Mutating a minibinder against a DUF305 domain-containing protein

Target, a DUF305 domain-containing protein from Pseudonocardiaceae (possibly one domain of it): MVERNATSAERGTIVRSLDIYLNDHYAGAVVGVELARRRTRGATNEEEARILRELTAEIDEDRRSLRKIMASLDVDVSLYKAWAAWIGERLTRLKPNGSVLTVSPLTKLIELESLRLGVEGKASGWRSLLVVAQHDSRLDSAAIERLHERAQDQLEVLEGLRMHHATEVLSGADPRAGTDSTEPAR

Starting design, a 69-residue minibinder with three helices: MSRRERERREDELERLFARAFLDAYSAGDWEILEEMARFGYSMDDDDEEDIEAAYERFKRILERYERRR

The two are predicted to dock like this:
Amino acid sequence: MVERNATSAERGTIVRSLDIYLNDHYAGAVVGVELARRRTRGATNEEEARILRELTAEIDEDRRSLRKIMASLDVDVSLYKAWAAWIGERLTRLKPNGSVLTVSPLTKLIELESLRLGVEGKASGWRSLLVVAQHDSRLDSAAIERLHERAQDQLEVLEGLRMHHATEVLSGADPRAGTDSTEPAR
Amino acid sequence: MSRRERERREDELERLFARAFLDAYSAGDWEILEEMARFGYSMDDDDEEDIEAAYERFKRILERYERRR
Repeated sequence: MVERNATSAERGTIVRSLDIYLNDHYAGAVVGVELARRRTRGATNEEEARILRELTAEIDEDRRSLRKIMASLDVDVSLYKAWAAWIGERLTRLKPNGSVLTVSPLTKLIELESLRLGVEGKASGWRSLLVVAQHDSRLDSAAIERLHERAQDQLEVLEGLRMHHATEVLSGADPRAGTDSTEPAR
Repeated sequence: MSRRERERREDELERLFARAFLDAYSAGDWEILEEMARFGYSMDDDDEEDIEAAYERFKRILERYERRR
């Protein structure tokens, strides 16, 4: 049984939490689109480039869908405060180990991992919004369910790309050797 | 400022932020990342002078990494 008689103070806290939560996800989406664009420009072949272009277009569309959802909930985009918090959290992970990514093939692998983690966060965000939709008619549950399903498909695409690069960078093996019997010899 | 003009300006600023952040992050430029965070905490989203300062700052950050080509 969901509580139906939240106090005025409790409702105010929920509104503030939703504001913070969605702005954090929006900042991540903005950076995620640019990261996807960079992976597209750095693609190693035409097939990868095509896959990444399609993925980038979808991720950018998902960013716009999130902005529309925020508008439906009367949540303003807080660009600079959300960006500062987002950067600050990343600095915490950098500062203890102080590493610079310098090797191109390893950099591609790590950036694909970062992008995949971002899409996992997006999927969690959609699931959270489905919970909100159960109690807020301003949200279209069916539309959010489709966004969640698309994020799951995006994770599968990214995992395939990640494993291709991981095989090459970390093992030195041919990434194609046993993964697709229909491909002609090179 | 019209709603359409504000949205276009916000989109452009979002792109500048993302590019500046990723350039600094990829370079491991700790000091620039801290500067971006401090700047973000000091910004007023409704202040046009602060918006212009953000544009100029992010453009300067991008130019810093452009010389590596």

The site was mostly helical. One target helix presented Tyr26, Val30, Val31, Glu34 and Arg38, with Arg63 and Arg67 nearby. A second, largely hydrophobic stretch ran from Leu79 and Tyr80 through Trp83, Trp86, Ile87 and Leu91 to Lys95. The binder's first helix lay across both, while its second helix, the following loop and its third helix met the hydrophobic stretch.

All structures were predicted, and effects on binding were computed from them rather than measured. Each mutant carried one mutation in the binder and was compared with the working design, the best found up to that point.

1. The likely effect of Arg19Glu, in the first helix, was that predicted binding got neither stronger nor weaker. Arg19 had packed against target Glu34 and made a backbone hydrogen bond with target Arg38. Glutamate kept both contacts but put a negative charge beside that of Glu34. New contacts from binder Phe39 and Glu48 around target Tyr80 may have offset the repulsion. The working design was unchanged.

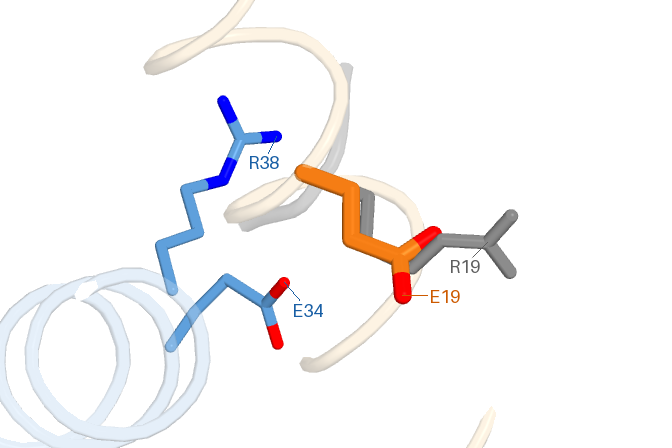
Arg19Glu beside target Glu34 and Arg38, with the old side chain in gray, the new one in orange and target residues in blue. Dashes in these pictures mark polar contacts in a single prediction; the text goes by what most predictions agree on, which may be fewer bonds.

2. With Gly40Ile, in the second helix, the predicted grip on the target loosened. Glycine had only grazed target Tyr80, Lys81 and Ala84, whereas isoleucine rested against Tyr80, Trp83 and Ala84. However, binder Phe21 lost target Val31, and binder Leu22 stopped packing on target Arg38. Filling an apparent gap may have shifted the binder at the expense of existing contacts. Gly40 stayed.

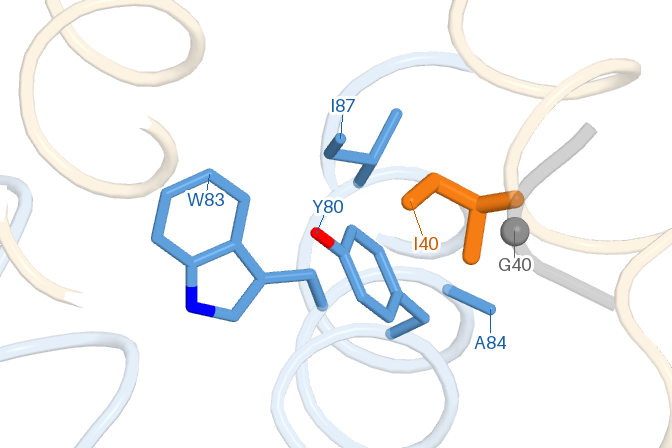
Gly40Ile with target Tyr80, Trp83, Ala84 and Ile87.

3. There was reason to expect that Met36Tyr, also in the second helix, made binding weaker. Methionine had lain against target Ile87, which tyrosine scarcely reached, and binder Phe17 lost its hold on Ile87 too. A flexible chain probably followed this surface better than a rigid ring could. The mutation was dropped.

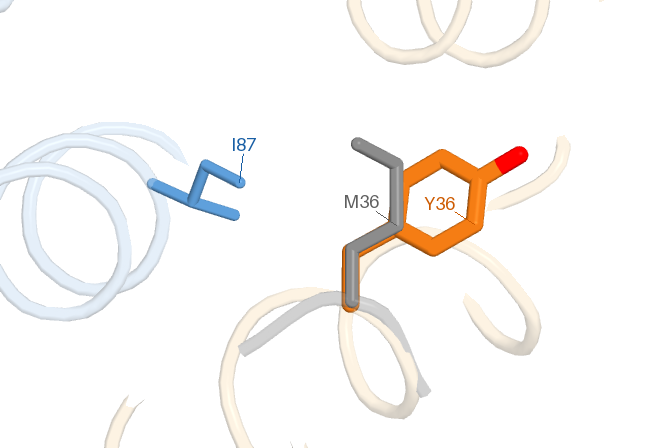
Met36Tyr next to target Ile87.

4. Arg19Leu, when placed in the working design, seemed unfavorable to predicted binding. Leucine made only glancing contact with target Glu34, and the backbone hydrogen bond with target Arg38 disappeared. A new salt bridge from binder Arg15 to Glu34 did not make up for this. A branched, nonpolar side chain was plausibly a poor match for such charged surroundings, and Arg19 remained.

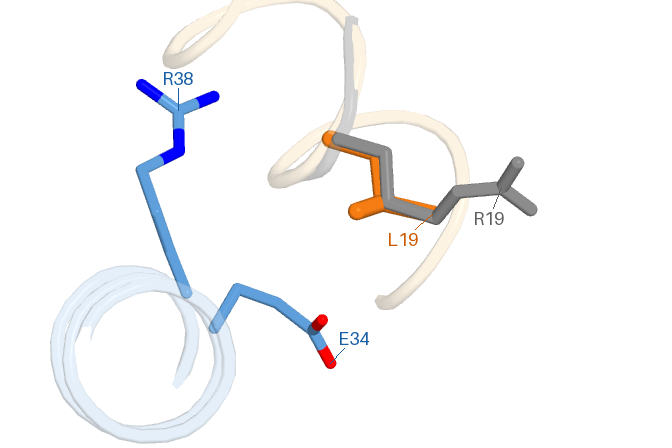
Arg19Leu near target Glu34 and Arg38.

5. What was modeled next was Ala18Leu, in the first helix, and it appeared to impair binding severely. Alanine had nestled against target Val30, Val31 and Glu34. No reliable placement of the mutant on the target emerged, so its contacts could not be read. The simplest inference was that the helices met too closely here to admit anything as large as leucine. Ala18 was kept.

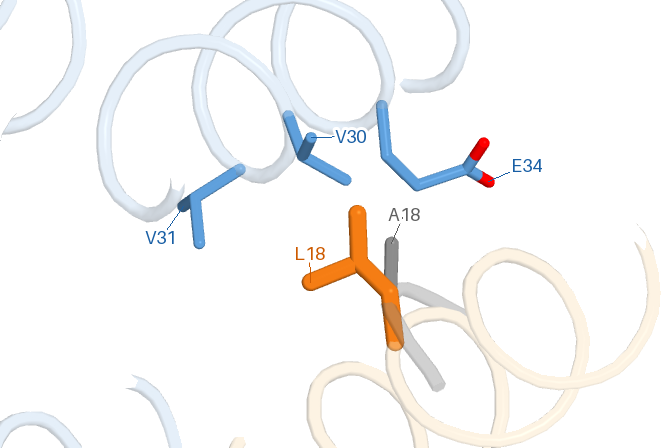
Ala18Leu with target Val30, Val31 and Glu34.

6. Ser26Ala, late in the first helix, was predicted to leave binding about as strong as before. Serine had brushed target Arg38, Val100, Leu101 and Glu111, and alanine brushed only Leu101. With no firm interaction to lose, removing the hydroxyl apparently cost little at this edge of the interface. The mutation was not carried forward.

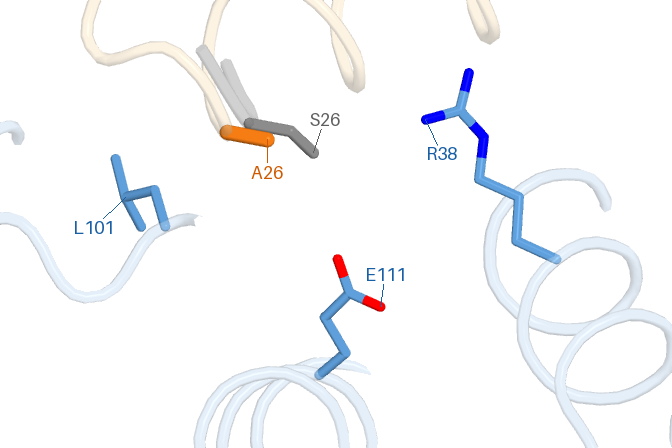
Ser26Ala near target Arg38, Leu101 and Glu111.

7. With Glu10Asp, in the first helix, the modeled grip on the target tightened. Like glutamate, aspartate formed a salt bridge with target Arg67 and packed on target Leu79. Binder Asp45 gained contact with Leu79, while binder Glu14 lost it. The shorter acid may have held the same charge pair with less flexibility, though the contacts alone did not explain the gain. This mutant became the working design.

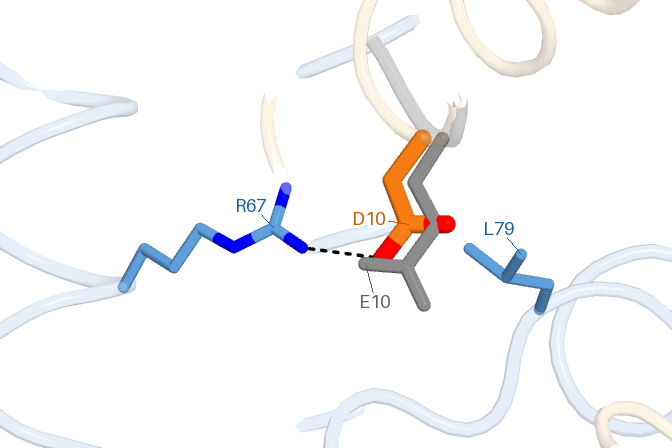
Glu10Asp with target Arg67 and Leu79.

8. Phe21His, in the first helix, was expected from the model to make binding much weaker. Phenylalanine had sat among target Val31, Trp86 and Ile87, and histidine reached only the first two. Farther off, binder Asp45 lost its hydrogen bonds to the backbone of target Leu79 and Tyr80. The smaller, more polar ring probably suited this hydrophobic patch poorly. The mutant was set aside.

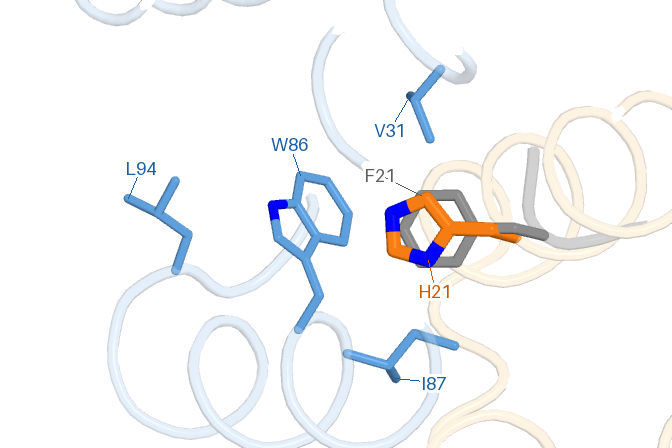
Phe21His among target Val31, Trp86, Ile87 and Leu94.

9. Phe21Glu, at the same position, seemed highly unfavorable to binding in the prediction. Glutamate kept contact with target Trp86 and Ile87 and added a salt bridge with target Arg90, but gave up target Val31. Together with the histidine result, this suggested that the patch needed a large nonpolar side chain, for which a new charge pair was no substitute. Phe21 stayed.

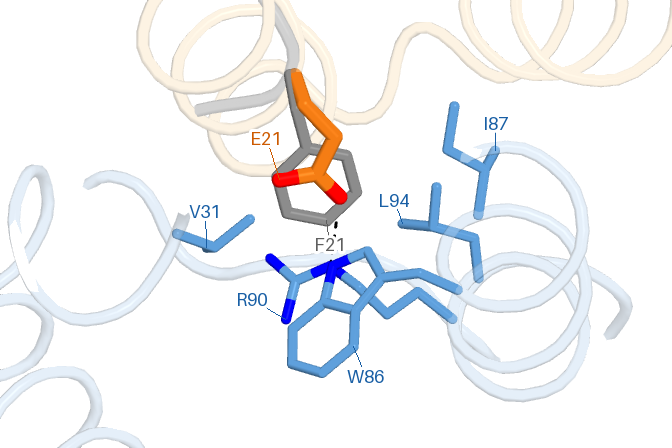
Phe21Glu among target Val31, Trp86, Ile87, Arg90 and Leu94.

10. Phe17Trp, one helical turn earlier, was modeled and appeared to enhance binding. Phenylalanine had packed against target Val31, Trp83 and Ile87. Tryptophan preserved those contacts and extended to Ala27, Val30 and Trp86. Its larger double ring probably filled the hydrophobic space between the two target helices more completely. The working design now carried Glu10Asp and Phe17Trp.

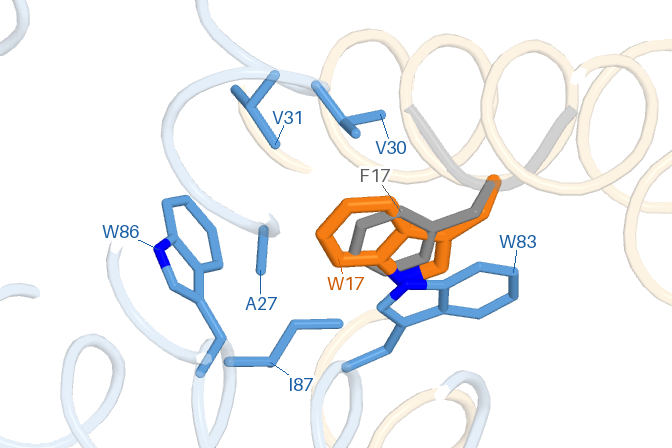
Phe17Trp among target Ala27, Val30, Val31, Trp83, Trp86 and Ile87.

11. The predicted effect of Gly40Ile, this time in the updated working design, was that binding got far weaker. Isoleucine again replaced glycine's faint contacts with packing on target Tyr80 and Ala84, but binder Asp45 lost its hydrogen bonds to the backbone of target Leu79 and Tyr80. In both backgrounds, bulk at this position seemed to displace more useful interactions than it created. The mutation was rejected.

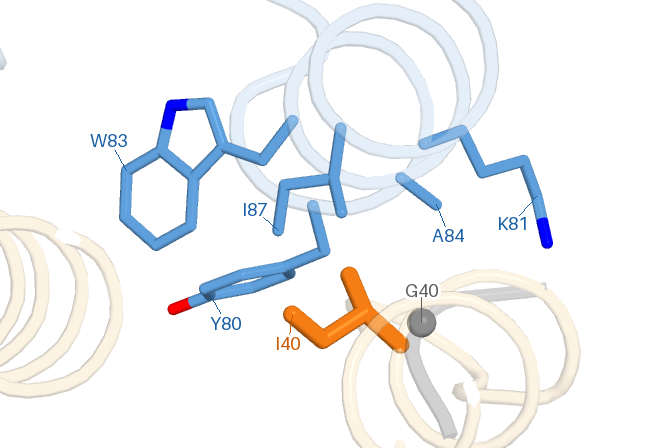
Gly40Ile with target Tyr80, Lys81, Trp83, Ala84 and Ile87.

12. With Trp30Asp, in the second helix, the computed grip loosened sharply. Tryptophan had covered target Leu91, Leu94 and Lys95, while aspartate hardly touched Lys95 and left both leucines. Although an acid near a lysine might look attractive, no salt bridge formed, and the loss of a broad nonpolar surface probably dominated. Trp30 was retained.

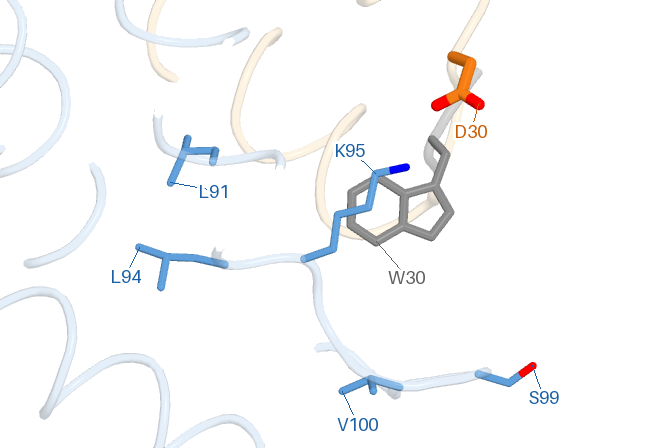
Trp30Asp near target Leu91, Leu94, Lys95, Ser99 and Val100.

13. There was reason to expect that Glu66Ala, in the third helix, made binding far weaker. Neither side chain had any lasting contact with the target, yet binder Trp30 lost target Lys95 and binder Asp45 lost target Leu79. An indirect effect on the binder's own structure was possible, but the contacts did not reveal the cause. The working design kept Glu66.

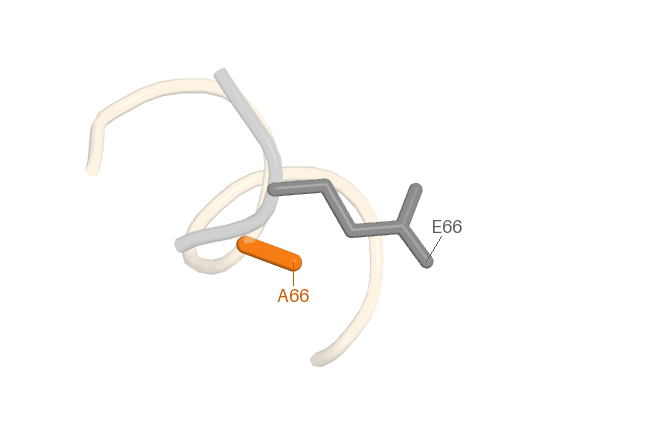
Glu66Ala, with the old binder laid onto the new pose and no target residue close enough to be drawn.

14. Arg19Glu, when placed in the current working design, seemed strongly unfavorable to modeled binding. As in mutant 1, glutamate kept arginine's packing and backbone hydrogen bond while bringing like charge close to target Glu34. This time, however, binder Trp17 lost target Val30 and Trp86. The same repulsion may have been harder to absorb in the altered interface, so an earlier neutral result did not transfer. Arg19 stayed.

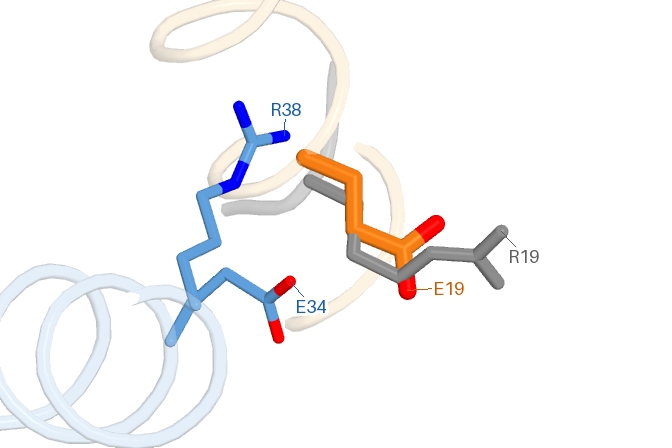
Arg19Glu beside target Glu34 and Arg38.

15. What was modeled here was Asp10Lys, in the first helix, and it appeared to impair binding greatly. The salt bridge with target Arg67 vanished, and packing on target Leu79 dwindled to a light touch. Both acids at this position had paired with Arg67, so a negative charge here probably mattered, with the shorter acid preferred. Asp10 was kept.

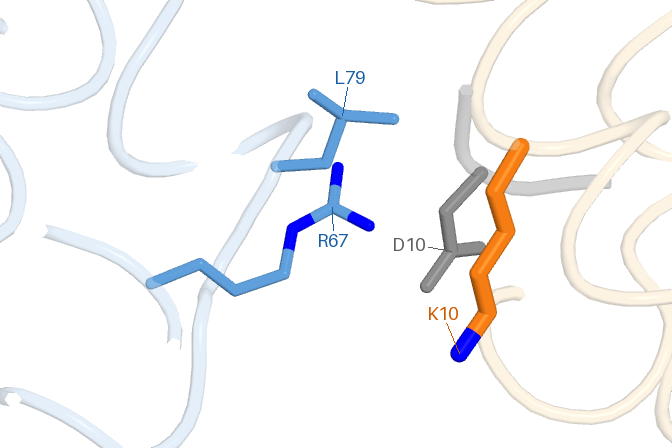
Asp10Lys with target Arg67 and Leu79.

16. The predicted effect of Asp45Trp, in the loop after the second helix, was that binding got much weaker. Aspartate had packed on target Leu79 and hydrogen-bonded to the backbone of Leu79 and Tyr80. Tryptophan lay against target Ser78 and Lys81 instead, and binder Met43 lost target Tyr80. A carboxylate can accept hydrogen bonds from exposed amides at the start of a helix, a job the large ring presumably could not take over. The mutation was discarded.

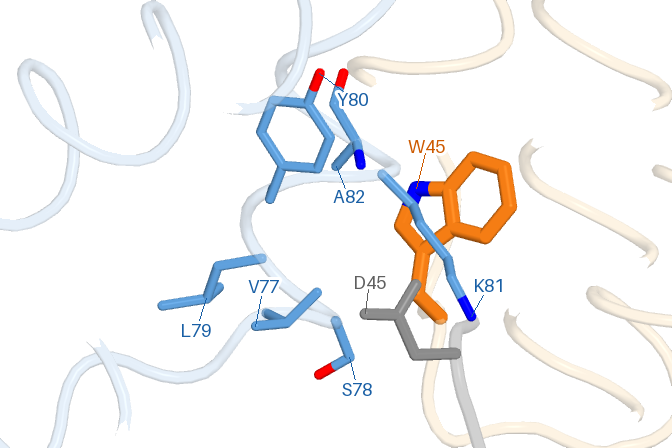
Asp45Trp beside the target segment from Val77 to Ala82.

17. With Ala37Tyr, in the second helix, the predicted grip on the target loosened. Alanine had packed on target Ile87, whereas tyrosine left it for Ala84 and Gly88. The ring was probably too large for the space alanine had occupied, and its new contacts did not repay the loss. Ala37 remained.

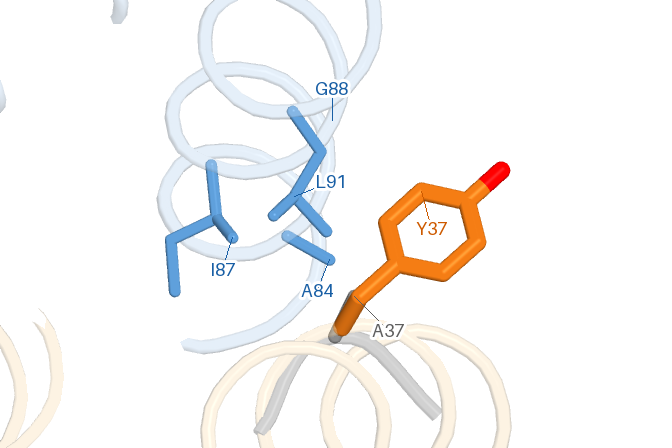
Ala37Tyr with target Ala84, Ile87, Gly88 and Leu91.

The best design overall was mutant 10, which combined Glu10Asp and Phe17Trp. It was predicted to bind far better than the starting design, and its interface was modeled with confidence.

Final design: MSRRERERRDDELERLWARAFLDAYSAGDWEILEEMARFGYSMDDDDEEDIEAAYERFKRILERYERRR

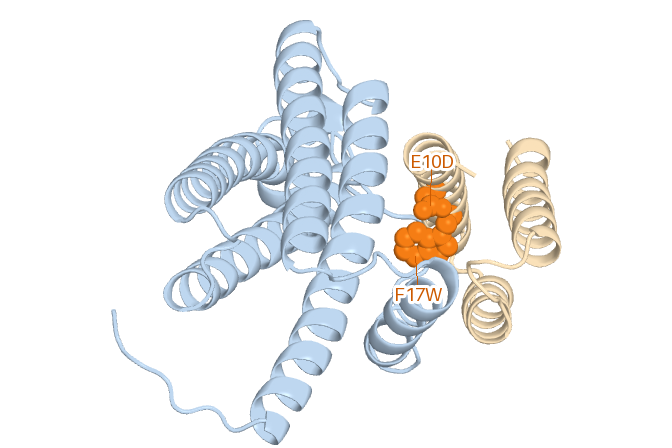
The whole final complex, with the target in pale blue, the binder in pale orange and the side chains that differ from the start as orange spheres.

For this target, the predictions favored large aromatic side chains on the hydrophobic surface. Binder Trp17 and Phe21 shared the patch around target Val31, Trp86 and Ile87, and binder Trp30 covered target Leu91, Leu94 and Lys95. Close to these, the models preferred small binder residues, Ala18, Gly40 and Ala37, and a flexible methionine at binder position 36.

At the rim, the predictions favored short acids: binder Asp10 against target Arg67, and binder Asp45 against the backbone of target Leu79 and Tyr80. Binder Asp11 and Glu14 also paired with target Arg63 and Arg67, binder Asp23 with target Arg38, and binder Glu34 with target Lys95, although these positions went untested. Neither replacement for binder Arg19 improved on it, and binder Glu66 was worth keeping for reasons that remained unclear.

The changes to avoid, by these predictions, were polar replacements for the aromatic anchors, added bulk where the helices already met closely, a positive charge facing target Arg67 and a negative one beside target Glu34. Extra bulk helped only at binder position 17, where it added contacts while preserving those the old side chain had made.